The target is a DUF4286 family protein from Sphingobacteriaceae. The site spans a largely hydrophobic stretch of β-strands, a neighboring helical surface and adjoining loops.

Target sequence: MLLYNVTVIVNEAIEDAWLAWIKNEHIPEVMSAGAFVSQRLLKVLNSPNEGVTYCLQYIADSQNAINHYSLTFEQEHLAQHYQNFGQGVALFNTLMEFIDHQ

Starting nanobody: QVQLVESGGGLVQPGGSLRLSCAASRSISSSYPVGWYRQAPGKERESVASHFSNGFIYYADSVKGRFTISRDNAKNTVYLQMNSLKPEDTAVYYCTTIEAASIRQSWGQGTQVTVSS

A model of the two together, with the target as the first chain:
Amino acid sequence: MLLYNVTVIVNEAIEDAWLAWIKNEHIPEVMSAGAFVSQRLLKVLNSPNEGVTYCLQYIADSQNAINHYSLTFEQEHLAQHYQNFGQGVALFNTLMEFIDHQ
Amino acid sequence: QVQLVESGGGLVQPGGSLRLSCAASRSISSSYPVGWYRQAPGKERESVASHFSNGFIYYADSVKGRFTISRDNAKNTVYLQMNSLKPEDTAVYYCTTIEAASIRQSWGQGTQVTVSS
Repeated sequence: MLLYNVTVIVNEAIEDAWLAWIKNEHIPEVMSAGAFVSQRLLKVLNSPNEGVTYCLQYIADSQNAINHYSLTFEQEHLAQHYQNFGQGVALFNTLMEFIDHQ
Repeated sequence: QVQLVESGGGLVQPGGSLRLSCAASRSISSSYPVGWYRQAPGKERESVASHFSNGFIYYADSVKGRFTISRDNAKNTVYLQMNSLKPEDTAVYYCTTIEAASIRQSWGQGTQVTVSS
């Protein structure tokens, strides 16, 4: 199983608007692409960053699902953060594999 | 913590060009986004361009078609080519990245760009 993680550093001034958008619009759109079987939205505690840090975590069953997502949707979905909140967000995406997930 | 140093700012006439450089003190993985932000006097810092590891590049609408971001991983350097400069582009320009292990966002000290006749 694979973990597609998007770390988002969000300016405090737009945090509430970003959270409403992420939960009600963005996450549902990402999940509707069909590549991911589950999702988690996490706030990073004690982050050293200016603003607040969140992790969007999407779990996929296969590399093929991730490859399809990357070719078809990833660029558009990452761009949405900047298009809607460009002054208030910074993004970092990481792909990880579960080594142990019993 | 990685240190970032911007250079290449200066005074230029409207319609002119500048190339900004952002040198990193150590290797930045190509899998990490690197971006340019700017701050004009009395305004909040705003995103200008971001370069992702998958080759995706974001540009703010105000600079799209005029600015080009690129990276040279062998030199640990990110560039911002700025063409057709306007007075509205006058700002301090900062580069930034996120360090993997700490999820820490690092910023450079900034370089001044002034577009005036």

Numbering runs sequentially along each chain rather than following an antibody scheme, and every change is to the nanobody. All structures and binding effects here come from prediction, not measurement.

## Candidate 1

With Ser53 changed to Pro, predicted binding is diminished. This CDR2 serine only grazes the target's Asn93, yet the mutant cannot be placed reliably. Proline removes both a hydroxyl and a backbone NH, and may distort the loop.

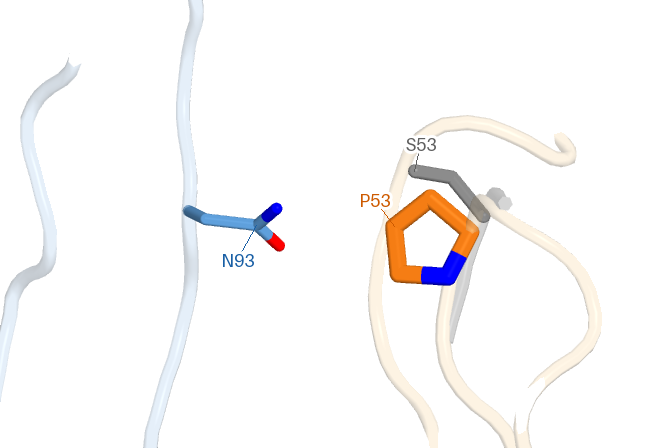
Ser53 to Pro beside Asn93, with the old side chain gray, the new one orange and target residues blue. These views use one predicted model apiece and draw its polar contacts as dashes; the description keeps to bonds found in a majority of the models.

## Candidate 2

Given Phe56 to Tyr and Gln105 to Arg, modelled binding drops. Phe56 in CDR2 lies against the target's helical Gln75 and Ala79, while Gln105 in CDR3 meets target Ile9 and makes a backbone hydrogen bond to Asn49. No convincing pose emerges, and either the added hydroxyl or the added charge could be responsible.

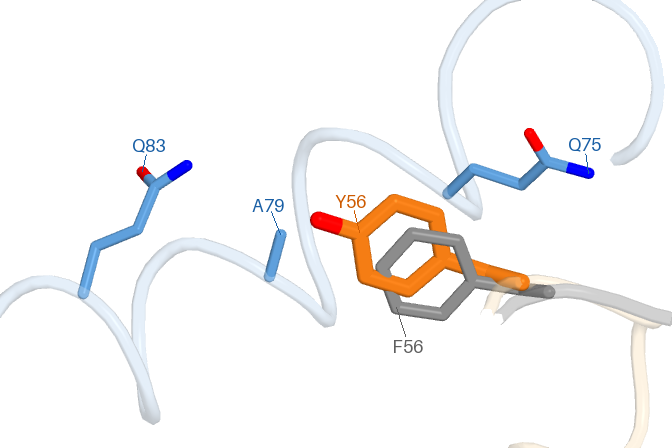
Phe56 to Tyr, overlaid on the earlier pose, near target Gln75, Ala79 and Gln83.

## Candidate 3

The predicted outcome for Tyr32 to Trp, against the current lead, is a wash. This CDR1 position loses its packing on target Phe92, and Ile103 leaves target Val44. New contacts may compensate: Ser53 bonds to the backbone of target Asn93, and Phe56 reaches target Glu74. Tyr32 stays.

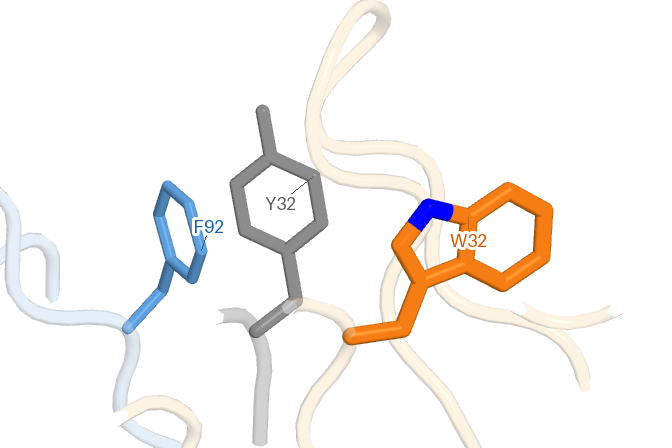
Tyr32 to Trp beside target Phe92.

## Candidate 4

With Gln105 changed to Ile, computed binding is essentially preserved. Isoleucine keeps the contact with target Ile9 and the backbone bond to Asn49, and adds packing on Phe92. It suits these hydrophobic neighbors, but even with further new contacts elsewhere it brings no clear advantage, so Gln105 stays.

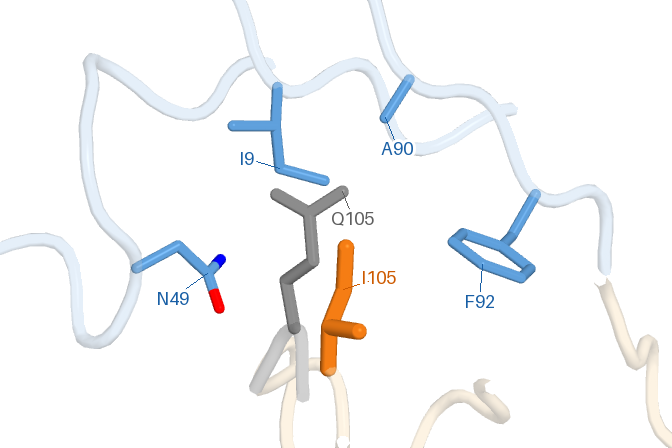
Gln105 to Ile among target Ile9, Asn49, Ala90 and Phe92.

## Candidate 5

Given Ile103 to Lys, expected binding drops. The CDR3 isoleucine rests on target Val44 while its backbone bonds to Asn49. Lysine yields no dependable pose, plausibly because a long, charged side chain fits poorly against this nonpolar spot.

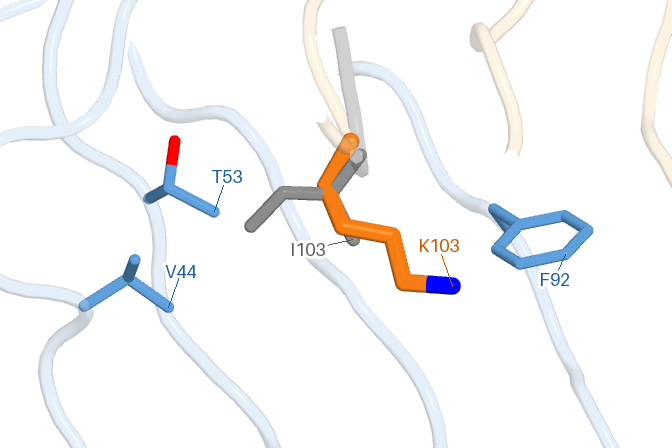
Ile103 to Lys, overlaid on the earlier pose, near target Val44, Thr53 and Phe92.

## Candidate 6

The modelled outcome for Phe52 to Trp is a loss. Phe52 in CDR2 nestles among the target's Leu78, Tyr82 and Leu91, where helix meets strand. Tryptophan leaves the pose uncertain, suggesting that its larger ring does not fit.

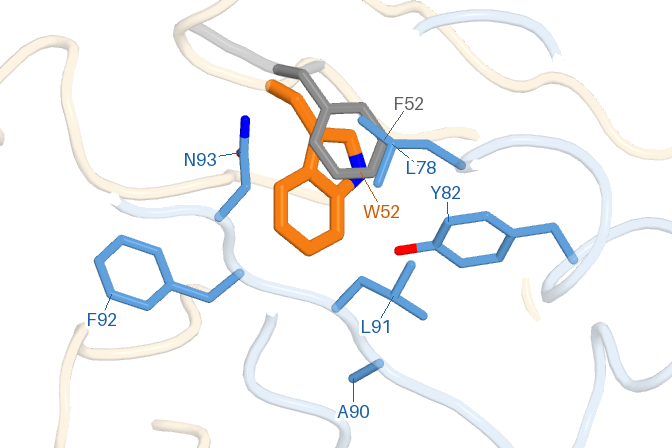
Phe52 to Trp, overlaid on the earlier pose, near target Leu78, Tyr82 and Leu91.

## Candidate 7

With Ile103 changed to Ser, predicted binding is enhanced. Serine gives up target Val44 but keeps the backbone bond to Asn49. Elsewhere, Ser53 hydrogen-bonds to target Asn93, Thr96 meets target Phe92, and a backbone bond from framework Ser47 replaces Glu46's bond to target Gln87. The smaller side chain may let the nanobody settle more snugly. This becomes the current lead.

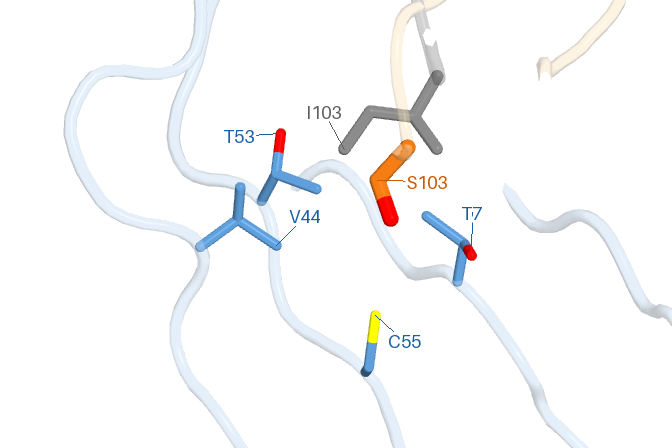
Ile103 to Ser near target Thr7, Val44, Thr53 and Cys55.

## Candidate 8

Given Phe52 to Tyr and Ile98 to Pro, computed binding drops sharply. Phe52 fills its hydrophobic niche, now also touching target Asn93, and Ile98 in CDR3 covers target Thr7 and Phe92. The double mutant has no reliable pose. A buried hydroxyl or a kinked CDR3 could explain that, but the two cannot be separated.

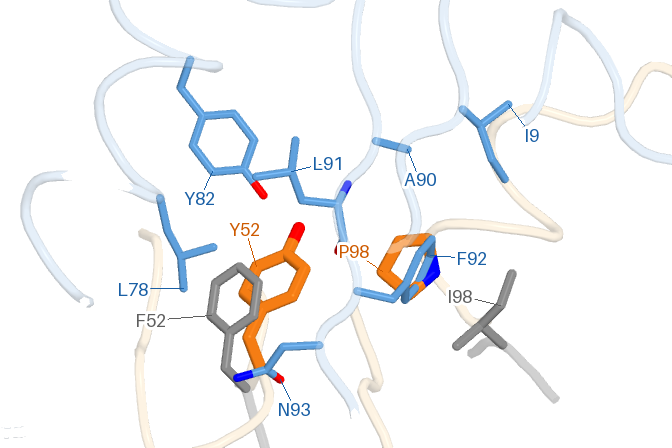
Phe52 to Tyr and Ile98 to Pro, overlaid on the earlier pose, near target Ile9, Leu78, Tyr82 and Phe92.

## Candidate 9

The expected outcome for Arg104 to Gly is a large loss. This CDR3 arginine lies against Pro48 in a target loop, and without it no clear pose forms. Glycine removes that packing and probably loosens the backbone between the two nanobody residues that bond to target Asn49.

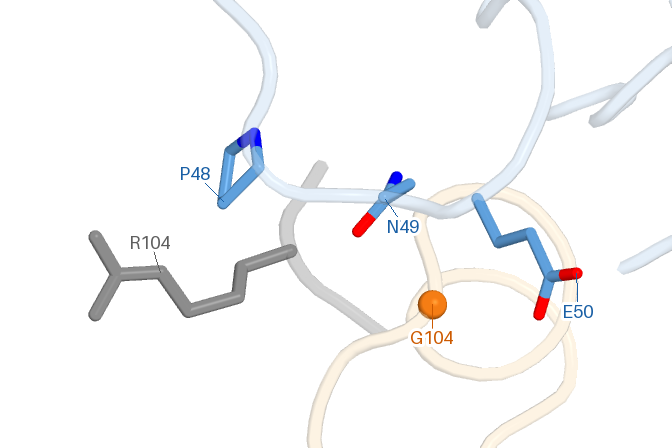
Arg104 to Gly, overlaid on the earlier pose, near target Pro48, Asn49 and Glu50.

## Candidate 10

With Pro33 changed to Tyr and Tyr58 to Gln, modelled binding is greatly diminished. Pro33 in CDR1 sits on target Phe92, and Tyr58 in CDR2 on target Tyr82. The mutant's placement is unreliable, perhaps from crowding at the first position, lost aromatic packing at the second, or both.

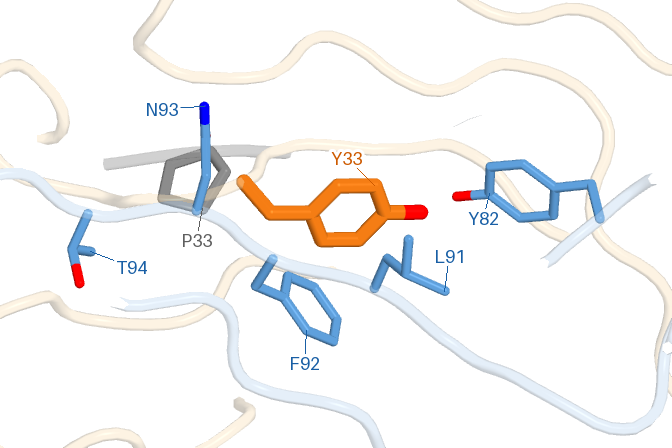
Pro33 to Tyr, overlaid on the earlier pose, near target Leu91, Phe92, Asn93 and Thr94.

## Candidate 11

Given Ser31 to Gln and Asn54 to Gly, predicted binding rises sharply. Position 31 in CDR1 makes no lasting contact before or after. In CDR2, glycine surrenders the asparagine's hydrogen bond and packing with target Glu74, merely brushing it and Asn93. Meanwhile, Tyr32 and Pro33 gain packing on target Thr94. Glycine may ease the CDR2 turn and allow closer seating, though neither change is tested alone. Both enter the current lead.

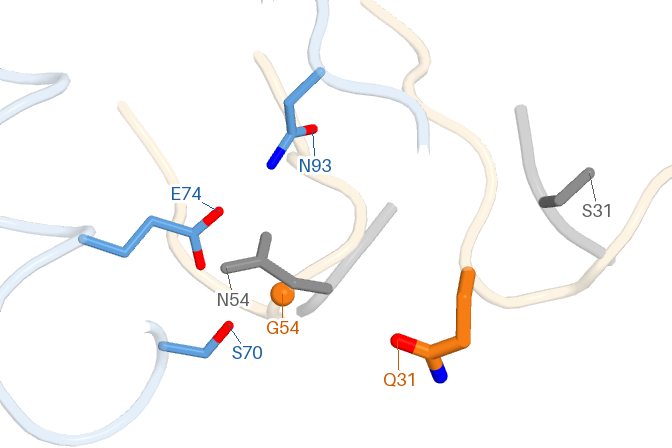
Asn54 to Gly and Ser31 to Gln, with target Ser70, Glu74 and Asn93.

## Candidate 12

The computed outcome for Phe56 to Trp is a gain. In the current lead, phenylalanine touches target Gln75 and Leu78; tryptophan keeps both and adds Ala79 and Tyr82. The broader ring appears well suited to lying along this helix, and it is carried forward.

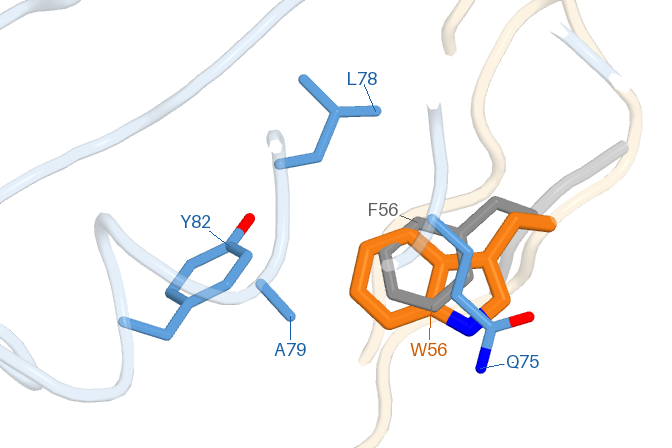
Phe56 to Trp against target Gln75, Leu78, Ala79 and Tyr82.

## Candidate 13

With Trp56 changed back to Phe and Ser103 to Leu, expected binding is much diminished. Phenylalanine lets go of target Ala79 and Tyr82. Leucine retains the bond to target Asn49 and regains Val44, but CDR1 loses its packing on target Asn93 and Thr94. Undoing the tryptophan presumably accounts for part of the loss, and renewed bulk at 103 may add to it.

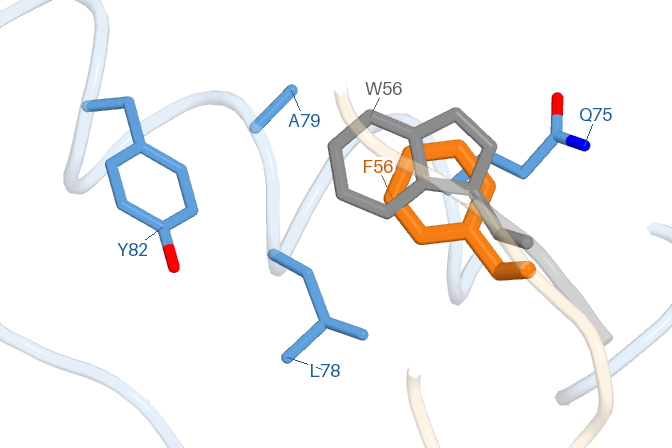
Trp56 to Phe against target Gln75, Leu78, Ala79 and Tyr82.

## Candidate 14

Given Phe52 to Trp, this time on the current lead, modelled binding drops steeply. The phenylalanine's fit against target Leu78, Tyr82, Leu91 and Asn93 again gives way to an uncertain pose. The same direction in two backgrounds supports a size limit here.

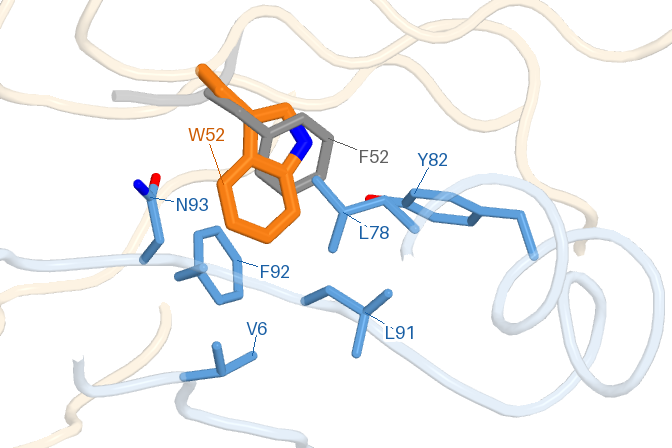
Phe52 to Trp near target Leu78, Tyr82, Leu91 and Asn93.

## Candidate 15

The predicted outcome for Ser103 to Pro is a large loss. Proline keeps the backbone bond to target Asn49 and adds packing on Val44 and Cys55, so the contacts alone do not explain it. Its ring may strain CDR3 or, like the other residues larger than serine, hinder close seating.

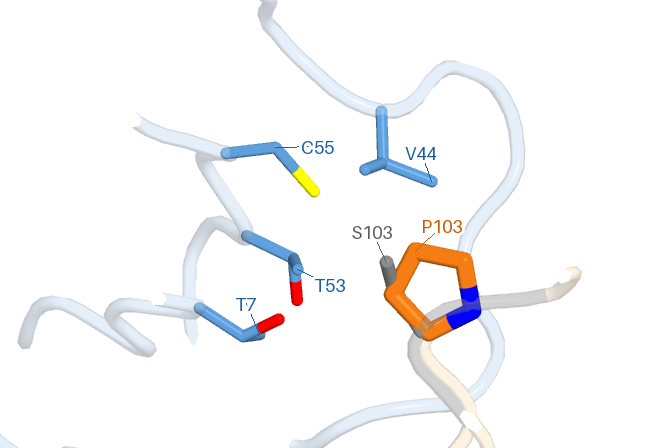
Ser103 to Pro near target Thr7, Val44, Thr53 and Cys55.

## Candidate 16

With Tyr58 changed to Gly, computed binding is severely diminished. The ring that packs against target Tyr82 is gone, and no trustworthy pose remains. That aromatic pairing probably matters, although glycine may also destabilize the nanobody's own strand.

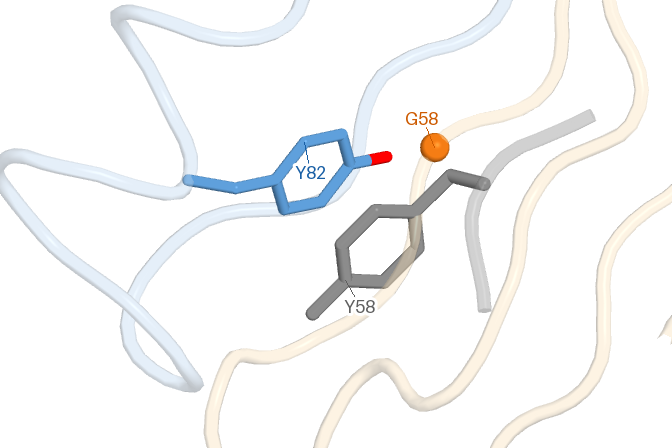
Tyr58 to Gly beside target Tyr82.

## What this target favors

The best design is candidate 12, which carries Ser31 to Gln, Asn54 to Gly, Phe56 to Trp and Ile103 to Ser. It is predicted to bind far better than the starting nanobody, with a confidently modelled interface.

Final nanobody: QVQLVESGGGLVQPGGSLRLSCAASRSISSQYPVGWYRQAPGKERESVASHFSGGWIYYADSVKGRFTISRDNAKNTVYLQMNSLKPEDTAVYYCTTIEAASSRQSWGQGTQVTVSS

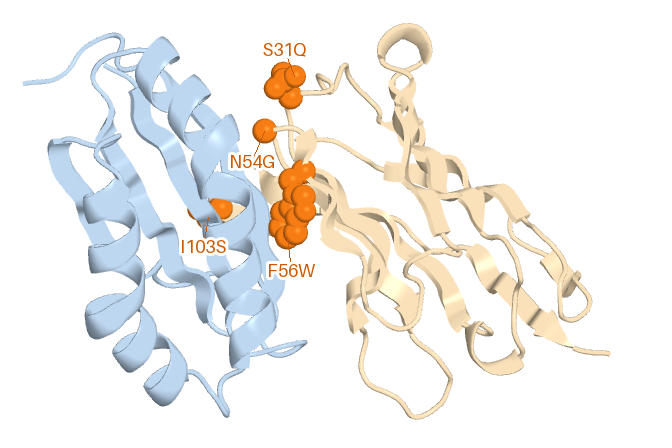
The final complex, with the target pale blue, the nanobody pale orange and the changed side chains as orange spheres.

The predictions favor an aromatic cluster in CDR2 around the target's Leu78 and Tyr82: phenylalanine at 52 in the niche, tryptophan at 56 along the helix and tyrosine at 58. On the strands, the nanobody's Tyr32, Pro33, Thr96 and Ile98 cover the surface around target Phe92 and Thr94, while Ser53 hydrogen-bonds to target Asn93. At the target's Pro48–Asn49 loop, the favored arrangement is a small serine at 103, arginine at 104 and backbone bonds from 103 and 105, where glutamine and isoleucine serve about equally. Glycine at 54 is favored together with glutamine at 31.

The predictions argue against tryptophan at 52, proline at 53, glycine at 58 or 104, and the larger side chains tried at 103. Extra contacts alone are a poor guide: they accompany a predicted gain on the helix, but at 103 the favored residue is the one that gives up its own packing.